Researcher: The target is a Mammaliicoccus protein containing a peptidase S24/S26A/S26B/S26C domain: MNTNTLIEIPERYKQFRTGISKFATSRDNKRIENNDQAIIIYFDETDNIEPLLFDKDIVVINDEMNGTPFNQFVAEINFIESDRFEIKKLSNYVAINNSSYSIEDINNIYIVGKVIKLIRSFD

The starting design is a 93-residue minibinder: SSVLKEIRRKSLEKSLEDPEIVKRFKSLYNEKESLKAQIKALPEGDPKYKELKKQFNKVVRKLHSIVRKALGPLFTIEEMKEAYDALVAKAQQ

Co-folded model of the target and the binder:
Amino acid sequence: MNTNTLIEIPERYKQFRTGISKFATSRDNKRIENNDQAIIIYFDETDNIEPLLFDKDIVVINDEMNGTPFNQFVAEINFIESDRFEIKKLSNYVAINNSSYSIEDINNIYIVGKVIKLIRSFD
Amino acid sequence: SSVLKEIRRKSLEKSLEDPEIVKRFKSLYNEKESLKAQIKALPEGDPKYKELKKQFNKVVRKLHSIVRKALGPLFTIEEMKEAYDALVAKAQQ
Repeated sequence: MNTNTLIEIPERYKQFRTGISKFATSRDNKRIENNDQAIIIYFDETDNIEPLLFDKDIVVINDEMNGTPFNQFVAEINFIESDRFEIKKLSNYVAINNSSYSIEDINNIYIVGKVIKLIRSFD
Repeated sequence: SSVLKEIRRKSLEKSLEDPEIVKRFKSLYNEKESLKAQIKALPEGDPKYKELKKQFNKVVRKLHSIVRKALGPLFTIEEMKEAYDALVAKAQQ
């Protein structure tokens, strides 16, 4: 079954593999809740992810140095001026703190993909 | 949903039975573990950290690509973890 038949993927993202997942999220954030189903595009074959990332995007970060394979959590990325970005955690994952980075370090934080849609049930 | 799970399971079985996929996964898995060990052995503040971490992330990305390709579309993180574990087990036979 084609993901485009079940869930509409914007044309600009159709070249990416897609997944669906729920994430453990902190109570403080207003962006994503534990029971939201997140539709994720993955950047598997993309050498330069920076042009695909926009201010306030919800990104999926993988931390395999400090965890098991596919130890993944959601965060908000914010671009500051032309040369820095911030990661603001949307989860209680403690191994990566809210921090500001030089844009040169974007590959040192493994951003595996981004959330493009949330499916939320209210019953 | 059960149809999608069965399609993904059959796709994974094909990958587990493909000796070229398993061989490539094994090579990358060993490289990842080697890089992880090298990074953890570095003295504090060593300038090699950023470069080795970049290499580690590239290898992890390739491993994850194999797993995601084996599953087809609209997989979950749990399915990725299960597929990864199966590929590791097969590579260690």

Where do they meet?

Modeller: The binder's second helix lies against target Glu64 and Met65, its third against Asp44 and Tyr110, and its fourth against Phe70. The loop before the fourth helix pairs with the target strand from Thr18 to Ile20. All structures and binding outcomes here are computed rather than measured.

Researcher: Does Val60Phe+Met80Ile, in the binder's third and fourth helices, enhance binding?

Modeller: No, predicted binding falls. Both positions keep their partners, but binder His64 loses its hydrogen bond to target Glu64, and binder Val67 leaves target Phe70. The bulky new ring may displace its neighbours, though either replacement could be responsible.

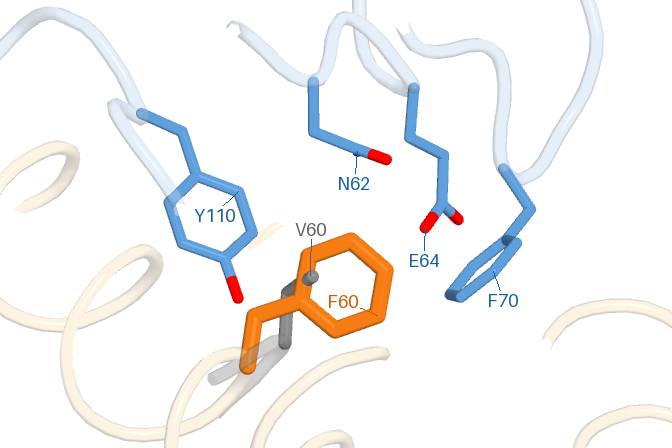
Val60Phe near target Glu64 and Tyr110, with the old side chain gray, the new one orange and target residues blue. Each close-up shows one of several predicted models, with close polar atoms joined by dashes; some don't hold up in repeat predictions, and the text doesn't count them.

Researcher: Is Lys40Leu+Phe75Trp tighter or looser than the parent sequence?

Modeller: Far looser, by prediction. Leu40 still meets target Met65. In the loop, Trp75 keeps target Tyr42 but loses Thr18, Gly19 and the backbone hydrogen bond with Ile20. Tryptophan may be too large beside that strand, although it is not tested alone.

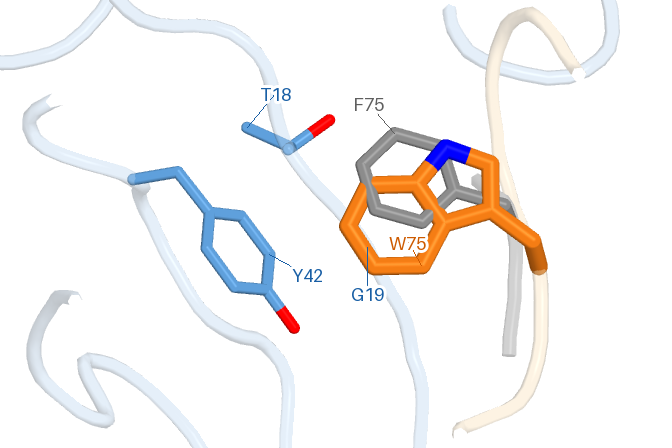
Phe75Trp with target Thr18, Gly19 and Tyr42.

Researcher: Does Met80Gln make the association less stable?

Modeller: No, it is predicted to become more stable. Glutamine keeps methionine's contact with target Phe70 and adds hydrogen bonds to target Tyr42 and Gln72. An amide seems to suit this partly polar patch. The variant becomes the parent sequence.

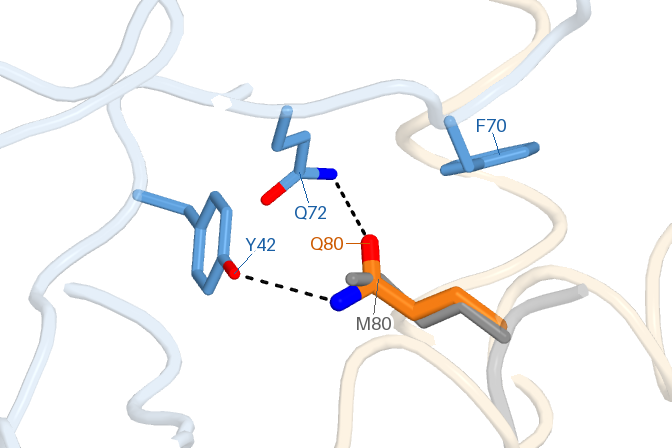
Met80Gln with target Tyr42, Phe70 and Gln72.

Researcher: Does Lys53Arg+Phe75Met enhance binding?

Modeller: Yes, modelled binding improves, and both replacements are carried forward. Arg53 touches target Met65, as lysine did. Met75 keeps target Tyr42, and its backbone now pairs with Thr18 as well as Ile20. A slimmer side chain may let the loop settle, but the credit cannot be divided.

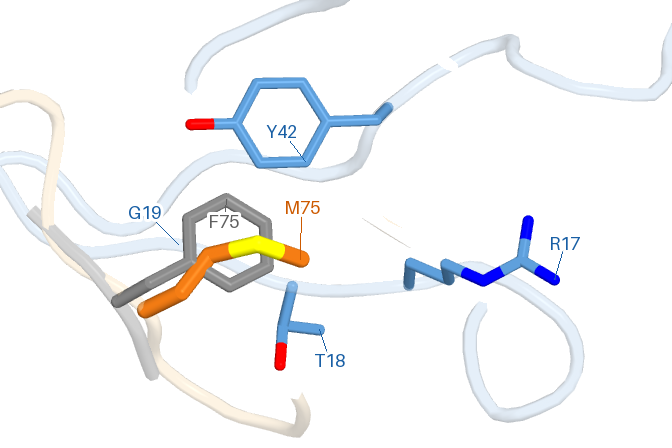
Phe75Met with target Arg17, Thr18, Gly19 and Tyr42.

Researcher: Is Tyr84Phe, in the fourth helix, tighter or looser?

Modeller: Neither; predicted affinity is about the same. Either ring rests against target Pro69 and Phe70, so the hydroxyl looks dispensable. The parent sequence stays.

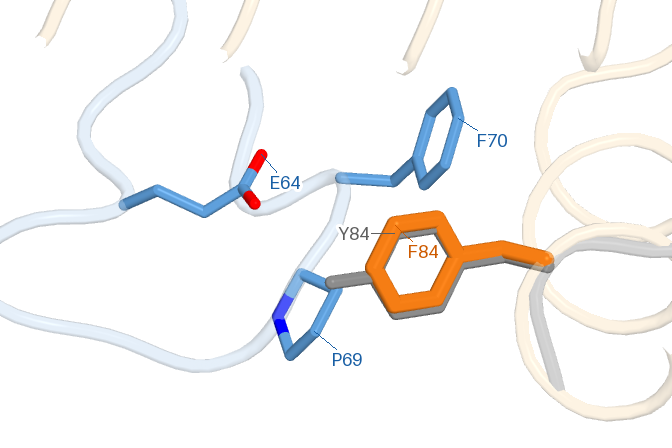
Tyr84Phe with target Glu64, Pro69 and Phe70.

Researcher: Does Ser65Thr+Ile77Leu destabilize the complex?

Modeller: No, computed stability hardly changes. Thr65 gains a hydrogen bond to target Glu45, while binder Arg68 loses its salt bridge to target Asp44. Leu77 trades target Phe23 for Phe70. The gains and losses may cancel, and neither replacement is kept.

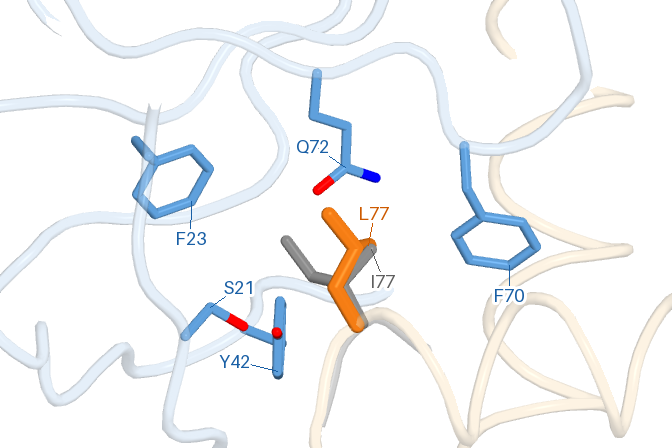
Ile77Leu with target Ser21, Phe23, Tyr42, Phe70 and Gln72.

Researcher: Does Val60Ile+Pro73Gln improve binding?

Modeller: No, predicted binding is essentially unaltered. Ile60 keeps valine's partners, target Glu64 and Tyr110. In the loop, proline only grazes target Thr18, whereas Gln73 hydrogen bonds to it and to the Phe16 backbone. These extra bonds bring no net gain, so the parent sequence stands.

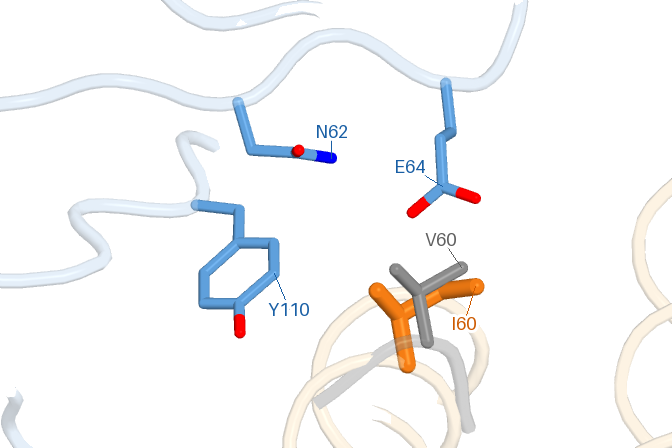
Val60Ile with target Asn62, Glu64 and Tyr110.

Researcher: Is Ile77Arg+Tyr84Phe tighter or looser?

Modeller: Neither, in the model, so it is set aside. Arg77 keeps target Phe23 and reaches the backbone of Lys22 and Gln72, while Phe84 retains tyrosine's contacts. Position 77 apparently accepts a long, charged side chain as well as a hydrophobic one.

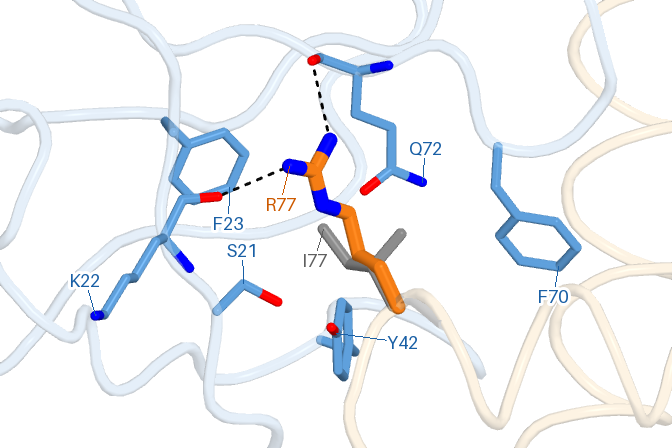
Ile77Arg with target Ser21, Lys22, Phe23 and Gln72.

Researcher: Does Lys40Arg+Arg68Ser weaken the association?

Modeller: No, predicted stability is similar, and the parent sequence remains. Arg40 adds a hydrogen bond to the backbone of target Met65. Ser68, in the third helix, leaves target Tyr42 and swaps the Asp44 salt bridge for a hydrogen bond, which may partly compensate.

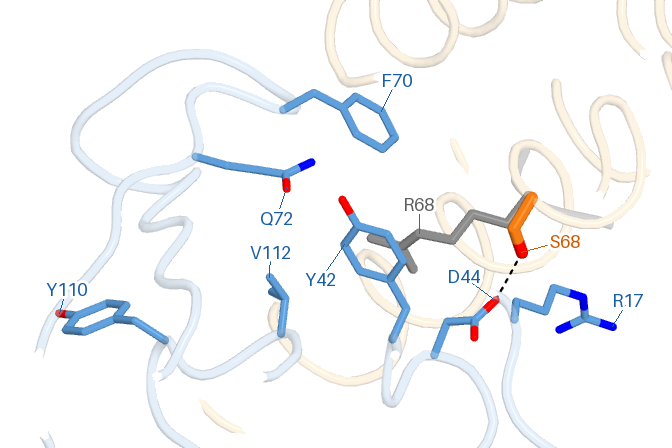
Arg68Ser with target Arg17, Tyr42 and Asp44.

Researcher: Does Lys50His+His64Ile, both in the third helix, enhance binding?

Modeller: No, predicted binding drops sharply. His50 loses the salt bridge to target Asp105. Ile64 still touches target Phe70 but cannot make histidine's hydrogen bonds to target Glu64 and Tyr110. Both replacements remove polar partnerships, so either or both could explain the drop.

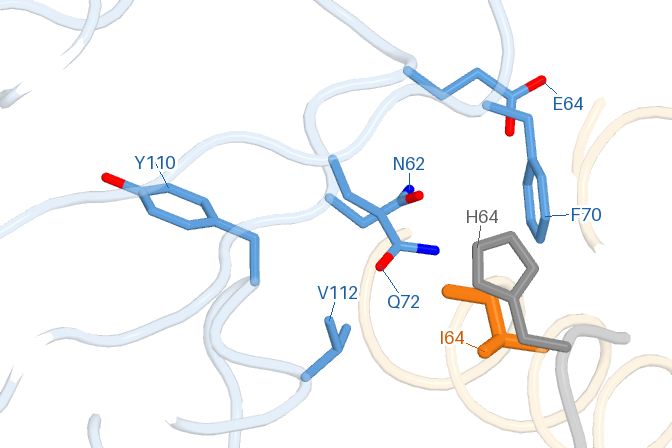
His64Ile with target Asn62, Glu64, Phe70 and Tyr110.

Researcher: Is Arg53Lys+Lys81Gln tighter or looser?

Modeller: Tighter, by prediction, and it becomes the parent sequence. Position 53 returns to lysine and moves from target Met65 to Asn108. Gln81 stays against target Phe70 and adds hydrogen bonds to its backbone and to Thr68. The amide plausibly anchors the fourth helix to that target loop, though its effect is not isolated.

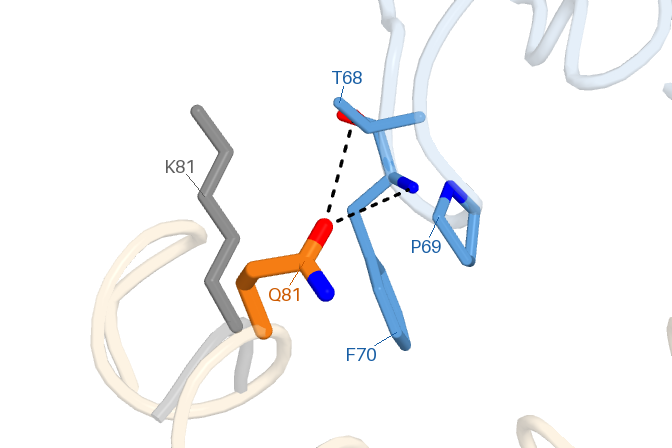
Lys81Gln with target Thr68, Pro69 and Phe70.

Researcher: Does Glu33Ser+Met75Tyr make the association less stable?

Modeller: Yes, computed stability falls, so it is dropped. Ser33, in the second helix, removes a like charge near target Glu64 but makes no lasting contact. Tyr75 lies against target Thr18 and Gly19 and loses its backbone pairing with Thr18, while binder Leu74 leaves target Ile39. Again, a large ring may crowd the loop.

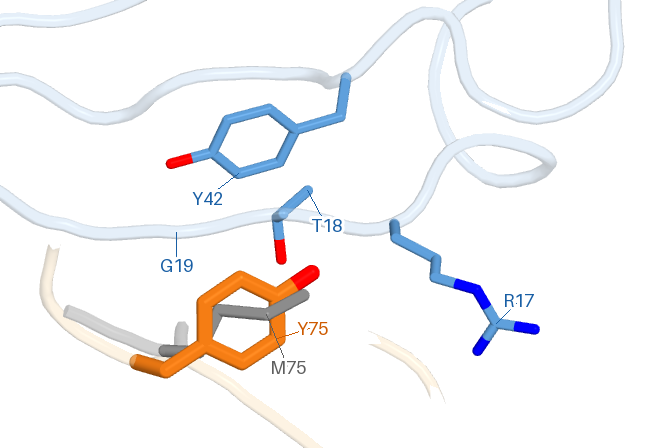
Met75Tyr with target Arg17, Thr18, Gly19 and Tyr42.

Researcher: Does Arg61Lys, in the third helix, strengthen binding?

Modeller: No, predicted binding stays level, and arginine is retained. Lysine keeps target Phe43 and Tyr110, exchanges a hydrogen bond to the Ile111 backbone for one to Thr46, and forms a salt bridge with Asp47. Either long, positive side chain seems to fit.

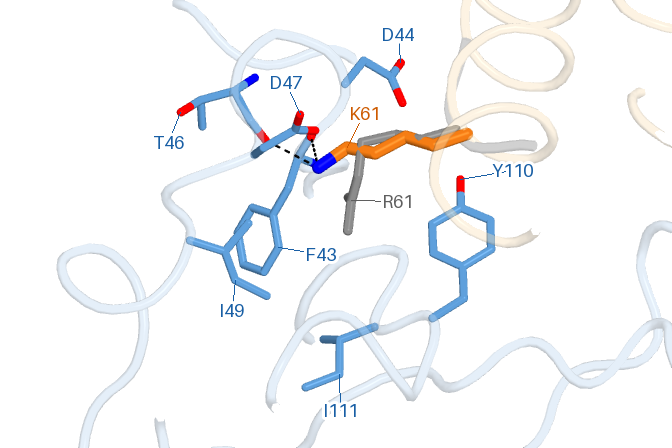
Arg61Lys with target Phe43, Thr46, Asp47, Tyr110 and Ile111.

Researcher: Is Lys40Arg+Lys50Arg tighter or looser?

Modeller: Neither; expected affinity roughly matches the parent sequence, which stays. Arg40 again reaches the backbone of target Met65. Arg50 preserves the salt bridge to target Asp105, suggesting that either positive residue serves there.

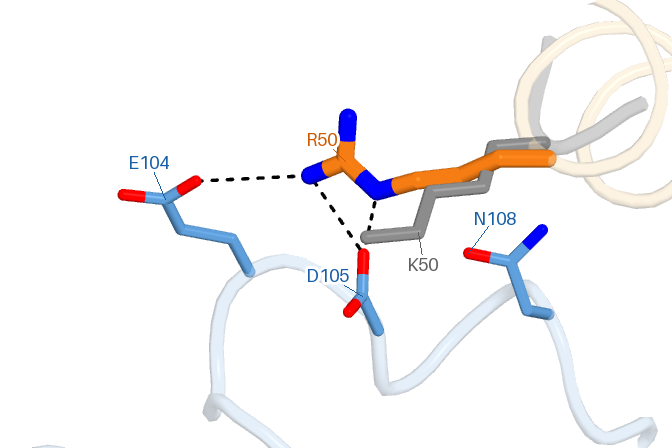
Lys50Arg with target Glu104, Asp105 and Asn108.

Researcher: Does Lys69Arg+Met75Ala destabilize the complex?

Modeller: No, modelled stability is about equal, and neither is adopted. Arg69 remains near the like-charged target Arg17 but gains a salt bridge to Glu45. Ala75 loses target Tyr42 and the Thr18 pairing while keeping the Ile20 backbone bond. So the lost Thr18 pairing alone probably does not explain the tyrosine result; bulk fits better.

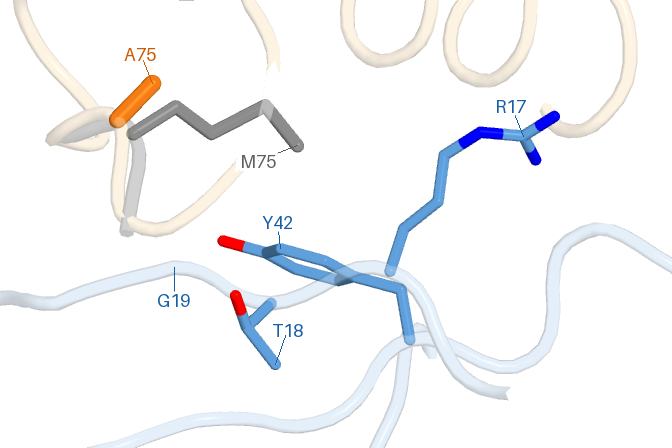
Met75Ala with target Arg17, Thr18, Gly19 and Tyr42.

Researcher: Does Leu74Gly+Ile77Leu enhance binding?

Modeller: No, predicted binding is much the same, leaving the parent sequence in place. Gly74 gives up target Ile7, Ile39 and the hydrogen bonds to Thr18. Leu77 shifts from target Ser21 and Phe23 to Phe70. The contacts do not explain why these losses cost so little.

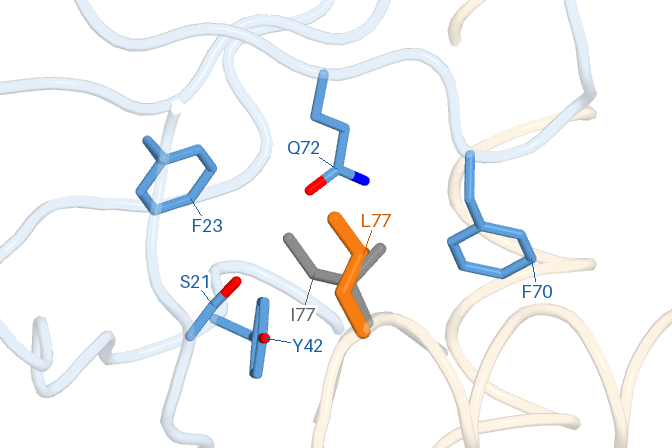
Ile77Leu with target Ser21, Phe23, Phe70 and Gln72.

Researcher: Is Lys69Ala+Leu74Lys tighter or looser?

Modeller: Neither, according to the prediction, so it is not kept. Ala69 removes the positive charge beside target Arg17, along with most of that contact. Lys74 keeps the backbone pairing with target Thr18 and turns from Ile7 and Ile39 to Asn4. Leucine's hydrophobic contacts again appear dispensable.

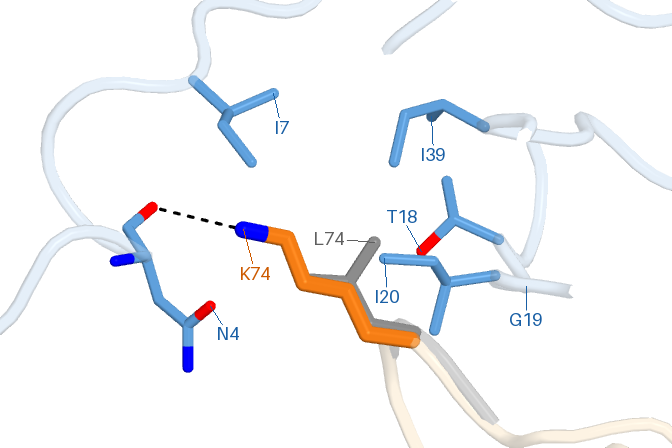
Leu74Lys with target Asn4, Ile7, Thr18 and Ile39.

Researcher: Which design comes out best overall?

Modeller: The one carrying Phe75Met+Met80Gln+Lys81Gln, which is predicted to bind far better than the start, with a confidently modelled interface: SSVLKEIRRKSLEKSLEDPEIVKRFKSLYNEKESLKAQIKALPEGDPKYKELKKQFNKVVRKLHSIVRKALGPLMTIEEQQEAYDALVAKAQQ

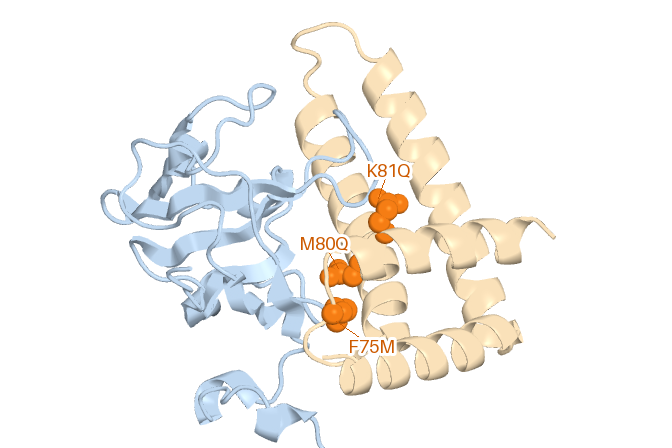
The final complex, with the target pale blue, the binder pale orange and side chains that differ from the start as orange spheres.

Researcher: What does this target want from a binder?

Modeller: The predictions favor side chains that both cover target Phe70 and hydrogen bond nearby: glutamine at binder position 80, reaching target Tyr42, and probably at 81, reaching target Thr68. Either tyrosine or phenylalanine serves at 84. They favor a slim residue at 75, such as methionine, with its backbone paired to target Ile20.

Along the binder's third helix, they favor a positive residue at 50 for target Asp105, and valine or isoleucine at 60, arginine or lysine at 61 and histidine at 64 around target Tyr110. Binder positions 68, 69, 73, 74 and 77 look tolerant, and extra hydrogen bonds do not reliably help.

They disfavor tryptophan or tyrosine at 75, phenylalanine at 60 combined with isoleucine at 80, and removing the polar contacts at 50 and 64 together. Each of these warnings comes from paired replacements, so the blame on any single residue remains an inference.